Substitutions in an antibody Fv against RelE toxin

The target is RelE, the toxin of the RelE/RelB toxin-antitoxin system of Pseudomonadota: MLTTITELPEYIKRADSLLTDFERRAVIDYLAEHPLAGDVMEGTGGIRKLRWGRGSKGKSGGVRVIYYYHDQRIPLYLLTMFGKGERANLSKADRNALSRLVSILVRTALEVNHG

The starting Fv, with VH and VL each numbered sequentially: VH: EVQLVESGGGLVQPGGSLRLSCAASGFTIDEYALNWVRQAPGKGLEWVGEIVELLGLLTTHYAESVKGRFTISRDDSKNSLYLQMNSLKTEDTAVYYCAREPMGLSFFKIPNYGEFPWGQGTTVTVSS VL: DIVMTQTPLSLSVTPGQPASISCKSSQSVTVDDIYSHLNWVLQKPGQSPQRLIYEGSNRASGVPDRFSGSGSGTDFTLKISRVEAEDVGVYYCMQNLAGVTFGQGTKLEIK

The predicted pose of the binder on its target:
């Protein structure tokens, strides 16, 4: 059973800015096989952060992929992305807003299934 | 100054339709969650629905009592929120408020997390 | 839907005395034991509603420090340390984790 991956508009915008087409596909392929690889961000209701390297710019010069994965009944949602030197930590307010987003995403996905 | 001003209320017969507007000033509505809340005469507050955009995803949600009959929309060019009400019932008689919720995922903008403005309300009466 | 139950539904208080309002939700509104999607709203006579407390315990801008919110999970309390005449109105608890649901309201009066 394959995990469906859905990119939010902000993720698409950030990925277009920060990654090549090859690297974008590689992130998707990796998370399709390893949906639990990212670290859970406290207070978000299960949003994860995955550090992702970028070519020769190296391991410390990579990006942070922010995503949500519940299980295979709901798409893995690619939410946003941060480059090196950008925001290292989300604020308490950002984490609170992310927990509300998780509630919205889960409810929307389950309502589609109950149709 | 942050303001929300509702308009479009009035008297309508059961089965009719009405469109409410909420004009926002002092802030850009696409950066916040916006809600419709109503209050029937002599009764408590009842949520009607919300519209919110998070990470570019625009979603709407409705209370069960209005689902399928009411539609929330937003016009960013007019900085305005709308409530389209169809198939109105006498139970829909209420003062309708719009209200702002902060949603703080603008990574270079600071949301107003201590501020929860409400409009003054507009009255809808559904009567034969 | 998450049902919000307030007690008491009516409260009569001598000015200068404390008041306390309880709110119980049908299921937890606290995420990861950290962030409570629980709010308190006041509607004064003839006015639009106003938020007093958000995220369980944070006072909204301009709200006096005599108002405090506490609790977690399914049980929450609003306290007013010293009631003043301007505090008259109806107090609602409100969850905003899964849709939005208000309690029935607690009418506060001065005796």
């Amino acid at each position: 059973m394959l995990t469906t991956i859905t990119e939010l508009p902000e993720y698409i915008k950030r990925a277009d800015s920060l990654l090549t087409d090859f690297e974008r596909r590689a992130v998707i392929d990796y998370l399709a096989e390893h949906p639990l690889a990212g670290d859970v961000m406290e207070g978000t209701g299960g949003i994860r952060k995955l550090r992702w390297g970028r070519g020769s710019k190296g391991k410390s010069g990579g990006v942070r992929v922010i995503y949500y994965y519940h299980d295979q009944r709901i798409p893995l949602y690619l939410l946003t992305m941060f480059g090196k030197g950008e925001r290292a930590n989300l604020s308490k307010a950002d984490r609170n807003a992310l927990s509300r987003l998780v509630s919205i995403l889960v409810r929307t996905a389950l309502e589609v299934n109950h149709g | 100054e942050v303001q929300l001003v509702e308009s479009g209320g009035g008297l309508v017969q059961p089965g009719g339709s009405l469109r409410l507007s909420c004009a926002a000033s002092g802030f850009t509505i696409d950066e916040y969650a916006l809600n419709w809340v109503r209050q029937a005469p002599g009764k408590g507050l009842e949520w009607v629905g919300e519209i919110v955009e998070l990470l570019g995803l625009l979603t709407t949600h409705y209370a069960e009592s209005v689902k399928g009959r009411f539609t929330i929309s937003r016009d960013d060019s007019k900085n305005s929120l709308y409530l389209q009400m169809n198939s109105l019932k006498t139970e829909d008689t209420a003062v309708y408020y719009c209200a702002r919720e902060p949603m703080g995922l603008s990574f270079f903008k600071i949301p107003n997390y201590g501020e929860f403005p409400w409009g003054q309300g507009t009255t809808v009466t559904v009567s034969s | 839907d998450i049902v919000m139950t307030q007690t008491p539904l009516s409260l009569s208080v001598t000015p200068g005395q404390p008041a306390s309002i309880s709110c119980k939700s049908s299921q937890s509104v606290t995420v990861d034991d950290i962030y409570s999607h629980l709010n308190w709203v006041l509607q004064k006579p003839g006015q639009s509603p106003q938020r007093l407390i958000y995220e369980g315990s944070n006072r909204a801008s301009g709200v006096p420090d005599r108002f405090s919110g506490s609790g977690s999970g399914t049980d929450f309390t609003l306290k007013i340390s010293r009631v003043e005449a301007e505090d008259v109105g109806v107090y609602y608890c409100m969850q905003n984790l899964a849709g939005v649901t208000f309690g029935q309201g607690t009418k506060l009066e001065i005796k």

None of these binders has been made or assayed, so every structure and binding effect is a prediction.

1. The first design combines VH Lys109Thr with VL Tyr35Val/Ala98Val. VL Tyr35 lies against target Gly43 and Lys92, VL Ala98 grazes target Ser103 and Arg107, and VH Lys109 has no stable partner. The modelled interface improves, and this design becomes the parent. VL Val35 keeps target Gly43 and exchanges Lys92 for Arg95 and Asn96, while VL Ile34 and His37 add packing. The smaller side chain may let CDR-L1 settle closer, although its effect is not isolated.

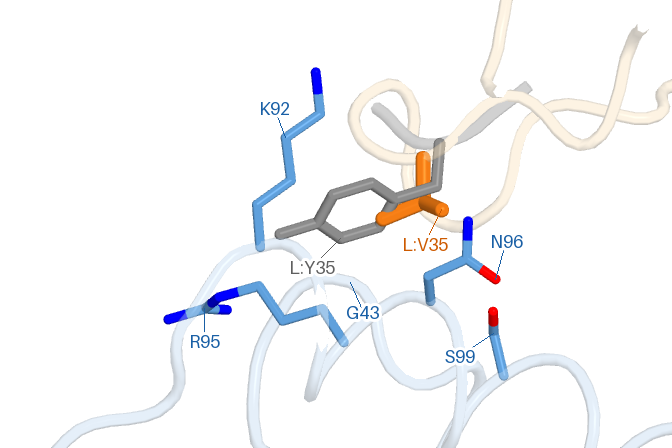
VL Tyr35Val near target Gly43, Lys92, Arg95 and Asn96, with the old side chain gray, the new one orange and the target blue. Here and below, any dashes link polar atoms that lie close in one sampled model; a bond that most other predictions lack is treated as absent in the text.

2. Next come VH Met103Glu and VL His37Ser/Leu97Phe. The methionine and histidine both touch target Arg100; the histidine also hydrogen-bonds to target Ser99, and the leucine backbone to target Ser103. The design scores far below the parent. No reliable binding geometry emerges, so we can only suspect that disturbing the packing around the arginine is costly.

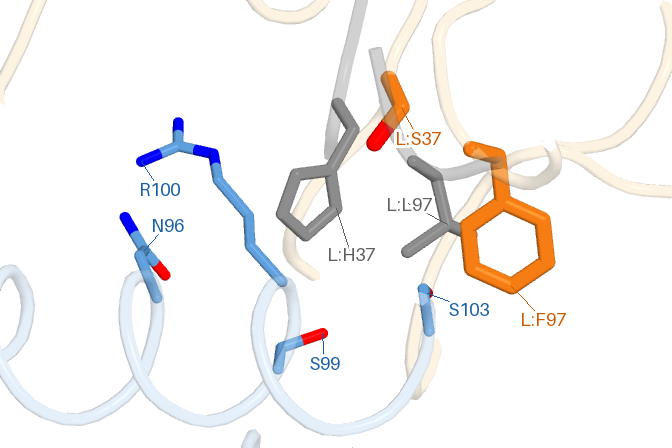
VL His37Ser/Leu97Phe with target Asn96, Ser99, Arg100 and Ser103.

3. VH Ser106Thr and VL Glu55Val alter residues that hydrogen-bond to target Asp94 and Asn96, respectively. The result is a predicted loss. VH Thr106 holds no lasting contact, and VL Val55 touches target Asn96 without bonding to it. These polar target residues probably need well-placed polar partners.

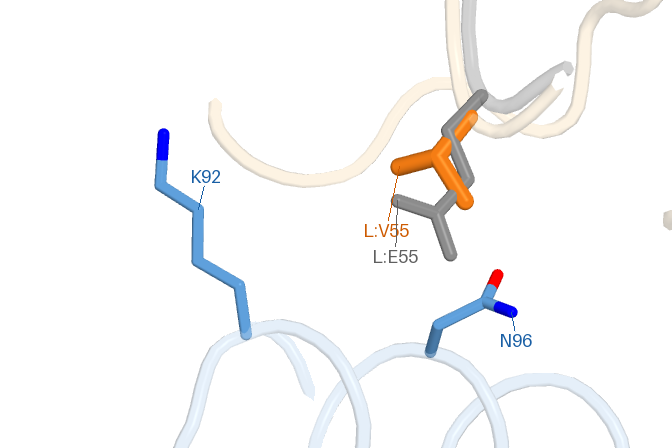
VL Glu55Val beside target Lys92 and Asn96.

4. VH Tyr113Arg replaces a ring resting on target Ala93, and VL Asn58Gly removes an amide that brushes target Lys92. Predicted binding is essentially unchanged, and the parent stays. VH Arg113 still covers the alanine, suggesting that its aliphatic stem can stand in for the ring.

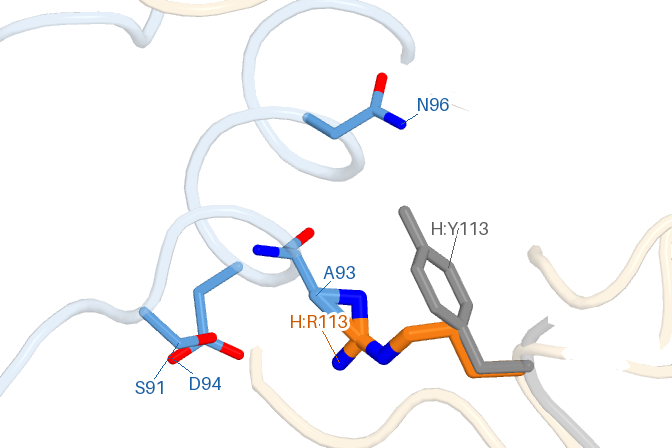
VH Tyr113Arg near target Ser91, Ala93, Asp94 and Asn96.

5. In VH Leu55Arg/Ile110Lys, two hydrophobic residues become cations. The leucine sits among target Leu8, Glu10, Leu79 and Leu101, pairing backbones with Glu10, and the isoleucine touches target Ala93. A large predicted loss follows. The Fv cannot be placed with confidence; forcing a charge into the leucine cluster is a plausible cause, though the lysine may contribute.

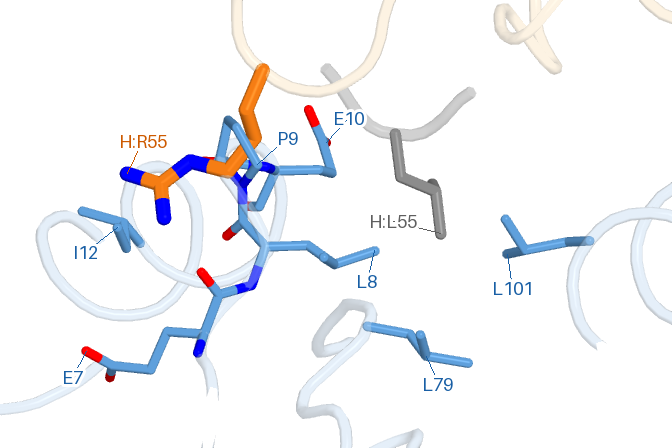
VH Leu55Arg superimposed on the parent's pose, among target Leu8, Glu10, Leu79 and Leu101.

6. This design carries VH Glu50Arg/Tyr113Arg and VL Leu97His. The glutamate forms a salt bridge with target Arg100, the tyrosine meets target Ala93, and the leucine backbone bonds to target Ser103. The modelled interface deteriorates sharply. The latter two contacts survive, but VH Arg50, while touching target Ile104, puts a positive charge beside Arg100. Repulsion is the likeliest explanation, particularly as VH Arg113 is tolerated in design 4.

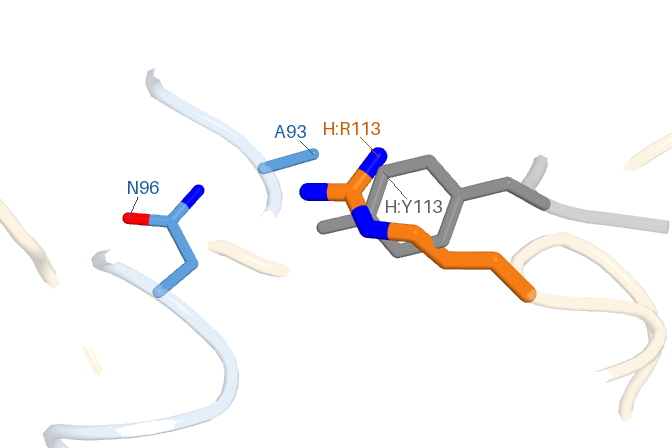
VH Tyr113Arg with target Ala93 and Asn96.

7. VH Glu31Gly, at a position without stable contacts, accompanies VL Ile34Gly/Val35Tyr. The isoleucine covers target Glu42 and Gly43, and the valine target Gly43, Arg95 and Asn96. Together they are expected to reduce affinity. The restored tyrosine engages target Lys92, Ala93 and Asn96, but VL Gly34 makes only glancing contact, and VL Asp32 loses its hydrogen bonds to the backbone of target Thr44 and Gly45. CDR-L1 seems to loosen its hold on that glycine-rich loop.

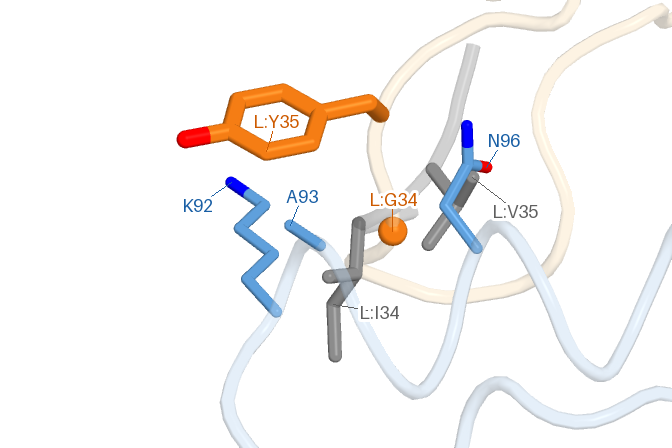
VL Ile34Gly/Val35Tyr near target Lys92, Ala93 and Asn96, with the parent overlaid on the new pose.

8. VH Ile110Val trims a side chain lying on target Ala93, and VL Asn58Asp changes the one that skims target Lys92. The pair scores above the parent and is carried forward. VH Val110 retains the alanine contact, while VL Asp58 forms a salt bridge with the lysine. Adding a complementary charge without extra bulk probably helps, though neither substitution is tried alone.

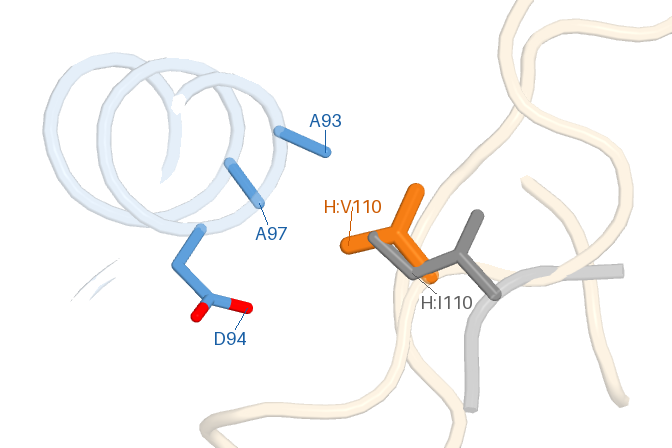
VH Ile110Val beside target Ala93, Asp94 and Ala97.

9. VH Met103Tyr/Phe108Arg replaces a methionine contacting target Ala97 and Arg100 and a phenylalanine contacting target Phe82, Arg87, Leu90 and Asp94. The design scores about level with the parent, which is retained. VH Tyr103 keeps both partners and adds a hydrogen bond to target Arg100, whereas VH Arg108 gives up the ring's packing and approaches the similarly charged target Lys13. The effects may cancel, or both may be small.

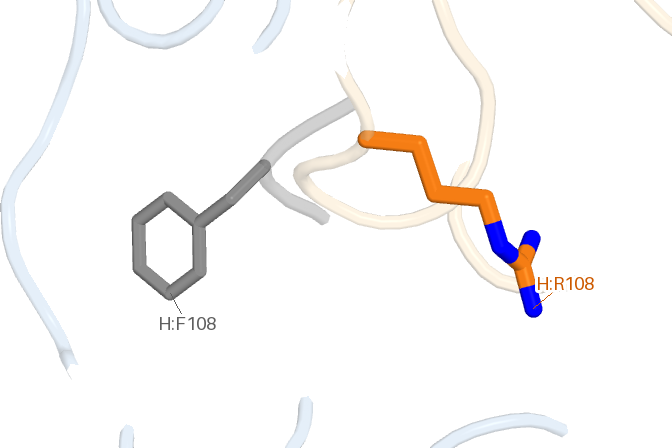
VH Phe108Arg with the parent overlaid on the new pose and no target residue near enough to draw.

10. VH Glu101Trp and VL His37Thr change two neighbours of target Arg100: the glutamate pairs with its charge, and the histidine spans target Asn96, Ser99 and Arg100. Predicted affinity falls. The tryptophan finds no consistent partner, and the threonine scarcely reaches target Asn96. The missing salt bridge and the lost histidine contacts could each be responsible.

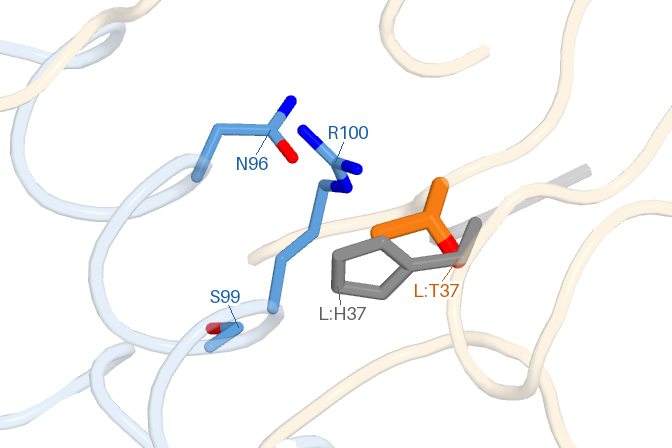
VL His37Thr facing target Asn96, Ser99 and Arg100.

11. With VH Leu54Ile/Phe107Leu, both sites stay hydrophobic. The parent's leucine touches target Leu101, and its phenylalanine target Ile66, Thr80, Phe82 and Leu98. The prediction hardly moves, and neither substitution is kept. VH Ile54 preserves its contact, while VH Leu107 retains only target Phe82. VH Phe108 now reaches target Leu98, which may compensate.

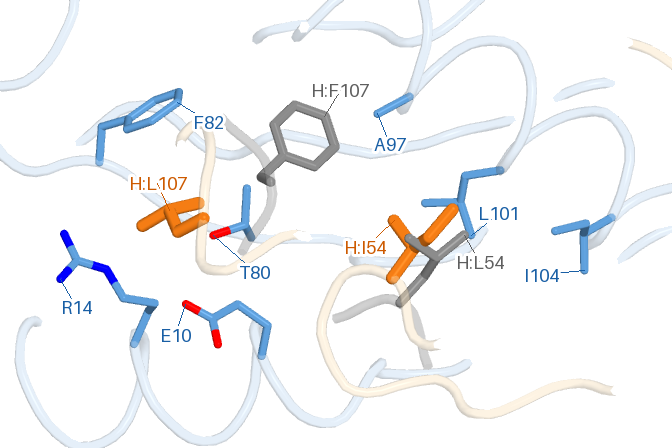
VH Leu54Ile/Phe107Leu with target Thr80, Phe82, Ala97 and Leu101.

12. VH Gly56Lys/Glu101Asp/Tyr113Ser affects a glycine just within reach of target Pro9, a salt bridge to target Arg100, and a ring on target Ala93 and Asn96. The design scores below the parent. VH Lys56 leans on the proline and VH Asp101 maintains the bridge, but VH Ser113 loses contact. Serine is probably too short to supply the packing that tyrosine or arginine offers, although the other substitutions could also matter.

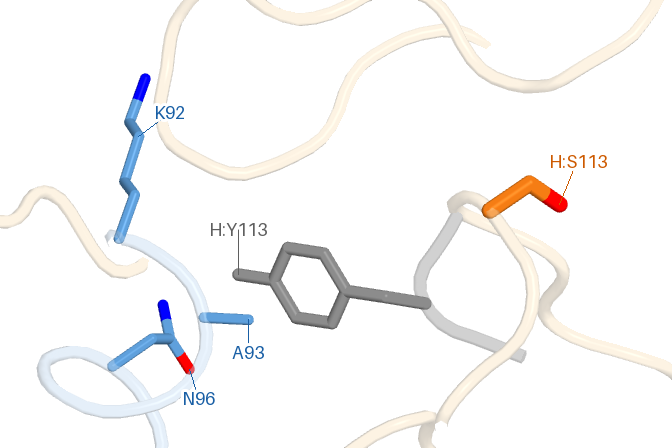
VH Tyr113Ser near target Lys92, Ala93 and Asn96.

13. Of the residues changed in VH Ile29Phe/Met103Leu/Glu115Asp, only the methionine consistently touches the target, at Ala97 and Arg100. There is a predicted gain, and all three substitutions pass into the parent. VH Leu103 has the same partners, and VL Ile34 regains target Gly43. The contacts explain little here; leucine may provide the same packing with less flexibility, or the other two changes may act through loop shape.

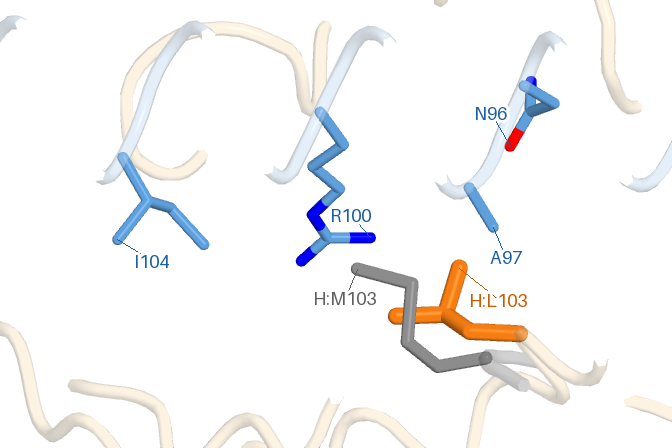
VH Met103Leu with target Asn96, Ala97, Arg100 and Ile104.

14. VH Leu54Pro/Gly56Glu/Leu103Phe changes the glycine near target Pro9 and two leucines that share target Ala97, the first also touching target Leu101 and the second target Arg100. This combination is expected to reduce affinity greatly. VH Pro54 merely grazes target Pro9, VH Glu56 rests against it, and VH Phe103 keeps only target Ala97. VH Leu55 loses its backbone bond to target Glu10, and VH Leu57 and Thr59 lose packing, suggesting that the proline or the removal of glycine distorts CDR-H2.

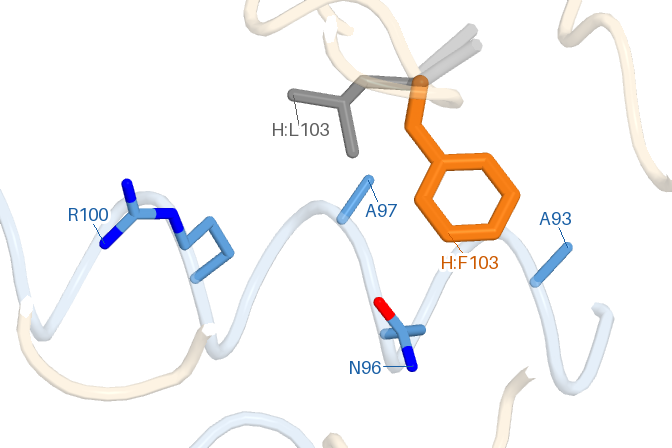
VH Leu103Phe beside target Ala93, Asn96, Ala97 and Arg100.

15. VH Glu50Asp/Thr59Phe is paired with VL Asn96Tyr. The glutamate and the asparagine's backbone both engage target Arg100, while the threonine lies on target Ile104. The predicted loss is large. Yet VH Asp50 keeps the salt bridge, VH Phe59 adds target Thr108, and VL Tyr96 touches target Arg100 and hydrogen-bonds to target Asn96. The backbone bond to the arginine disappears and VH Leu105 leaves target Asp94, but the contacts do not readily account for so steep a drop.

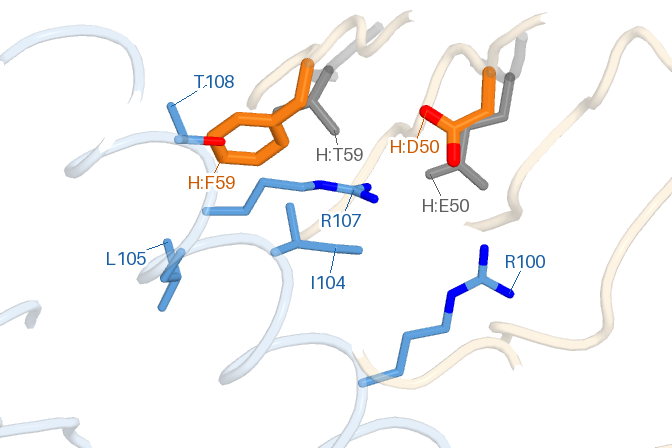
VH Glu50Asp/Thr59Phe with target Arg100, Ile104 and Thr108.

16. VH Leu55Phe/Gly56Tyr enlarges the residue nestled among target Leu8, Leu79 and Leu101, along with its neighbour near target Pro9. The design scores far below the parent. VH Phe55 preserves the leucine's contacts and VH Tyr56 covers target Pro9 and Glu10, but VH Glu50, Thr59 and Leu105 lose target Arg100, Ile104 and Asp94, respectively. The added bulk may fit locally only by displacing the Fv elsewhere.

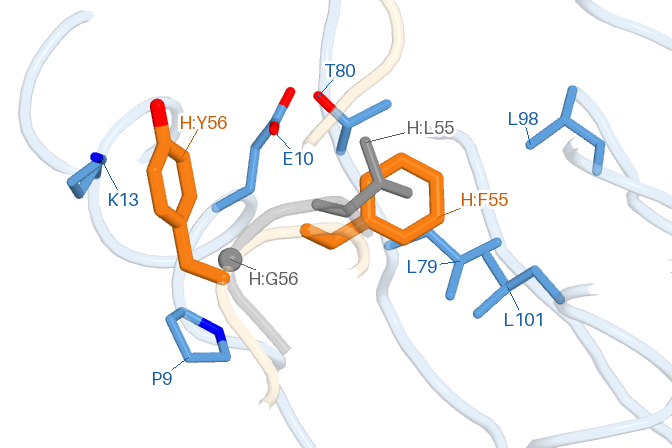
VH Leu55Phe/Gly56Tyr near target Pro9, Glu10, Leu79 and Leu101.

Design 13 is the best overall, scoring far above the starting Fv with a confidently modelled interface. It carries VH Ile29Phe/Met103Leu/Lys109Thr/Ile110Val/Glu115Asp and VL Tyr35Val/Asn58Asp/Ala98Val.

Its sequence is: VH: EVQLVESGGGLVQPGGSLRLSCAASGFTFDEYALNWVRQAPGKGLEWVGEIVELLGLLTTHYAESVKGRFTISRDDSKNSLYLQMNSLKTEDTAVYYCAREPLGLSFFTVPNYGDFPWGQGTTVTVSS VL: DIVMTQTPLSLSVTPGQPASISCKSSQSVTVDDIVSHLNWVLQKPGQSPQRLIYEGSDRASGVPDRFSGSGSGTDFTLKISRVEAEDVGVYYCMQNLVGVTFGQGTKLEIK

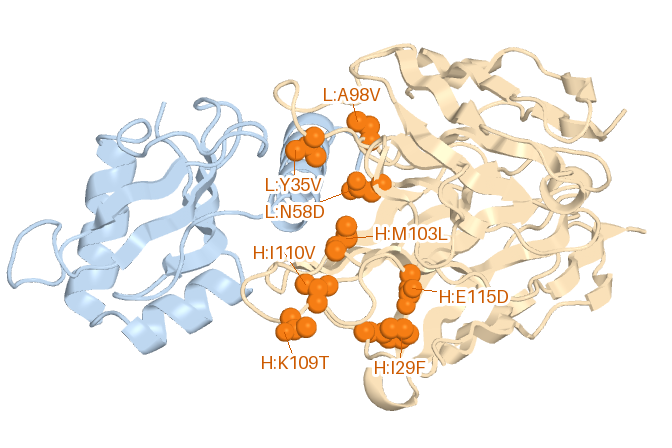
The final complex, with RelE pale blue, the Fv pale orange and the side chains that differ from the start as orange spheres.

The predictions favor a binder that matches the charges along the target helix running from Lys92 to Thr108. That means acidic residues at VH 50 and 101 for target Arg100, and aspartate at VL 58 for target Lys92. VL His37, VL Glu55 and VH Ser106 supply hydrogen bonds to target Ser99, Asn96 and Asp94, respectively. At the target's glycine-rich loop, the preferred arrangement has VL Asp32 bonding to the backbone, with VL Ile34 and a compact VL Val35 alongside.

They also favor moderately sized hydrophobic residues: leucine at VH 55 in the target's leucine cluster, leucine or isoleucine at VH 54, and leucine at VH 103 against target Ala97 and Arg100. VH 107 appears to accept phenylalanine or leucine, and VH 113 tyrosine or arginine. Because the substitutions come in groups, the warnings are inferences: avoid positive charge at VH 50 or 55, proline or added aromatic bulk in CDR-H2, and short side chains at VL 34, VL 37 or VH 113.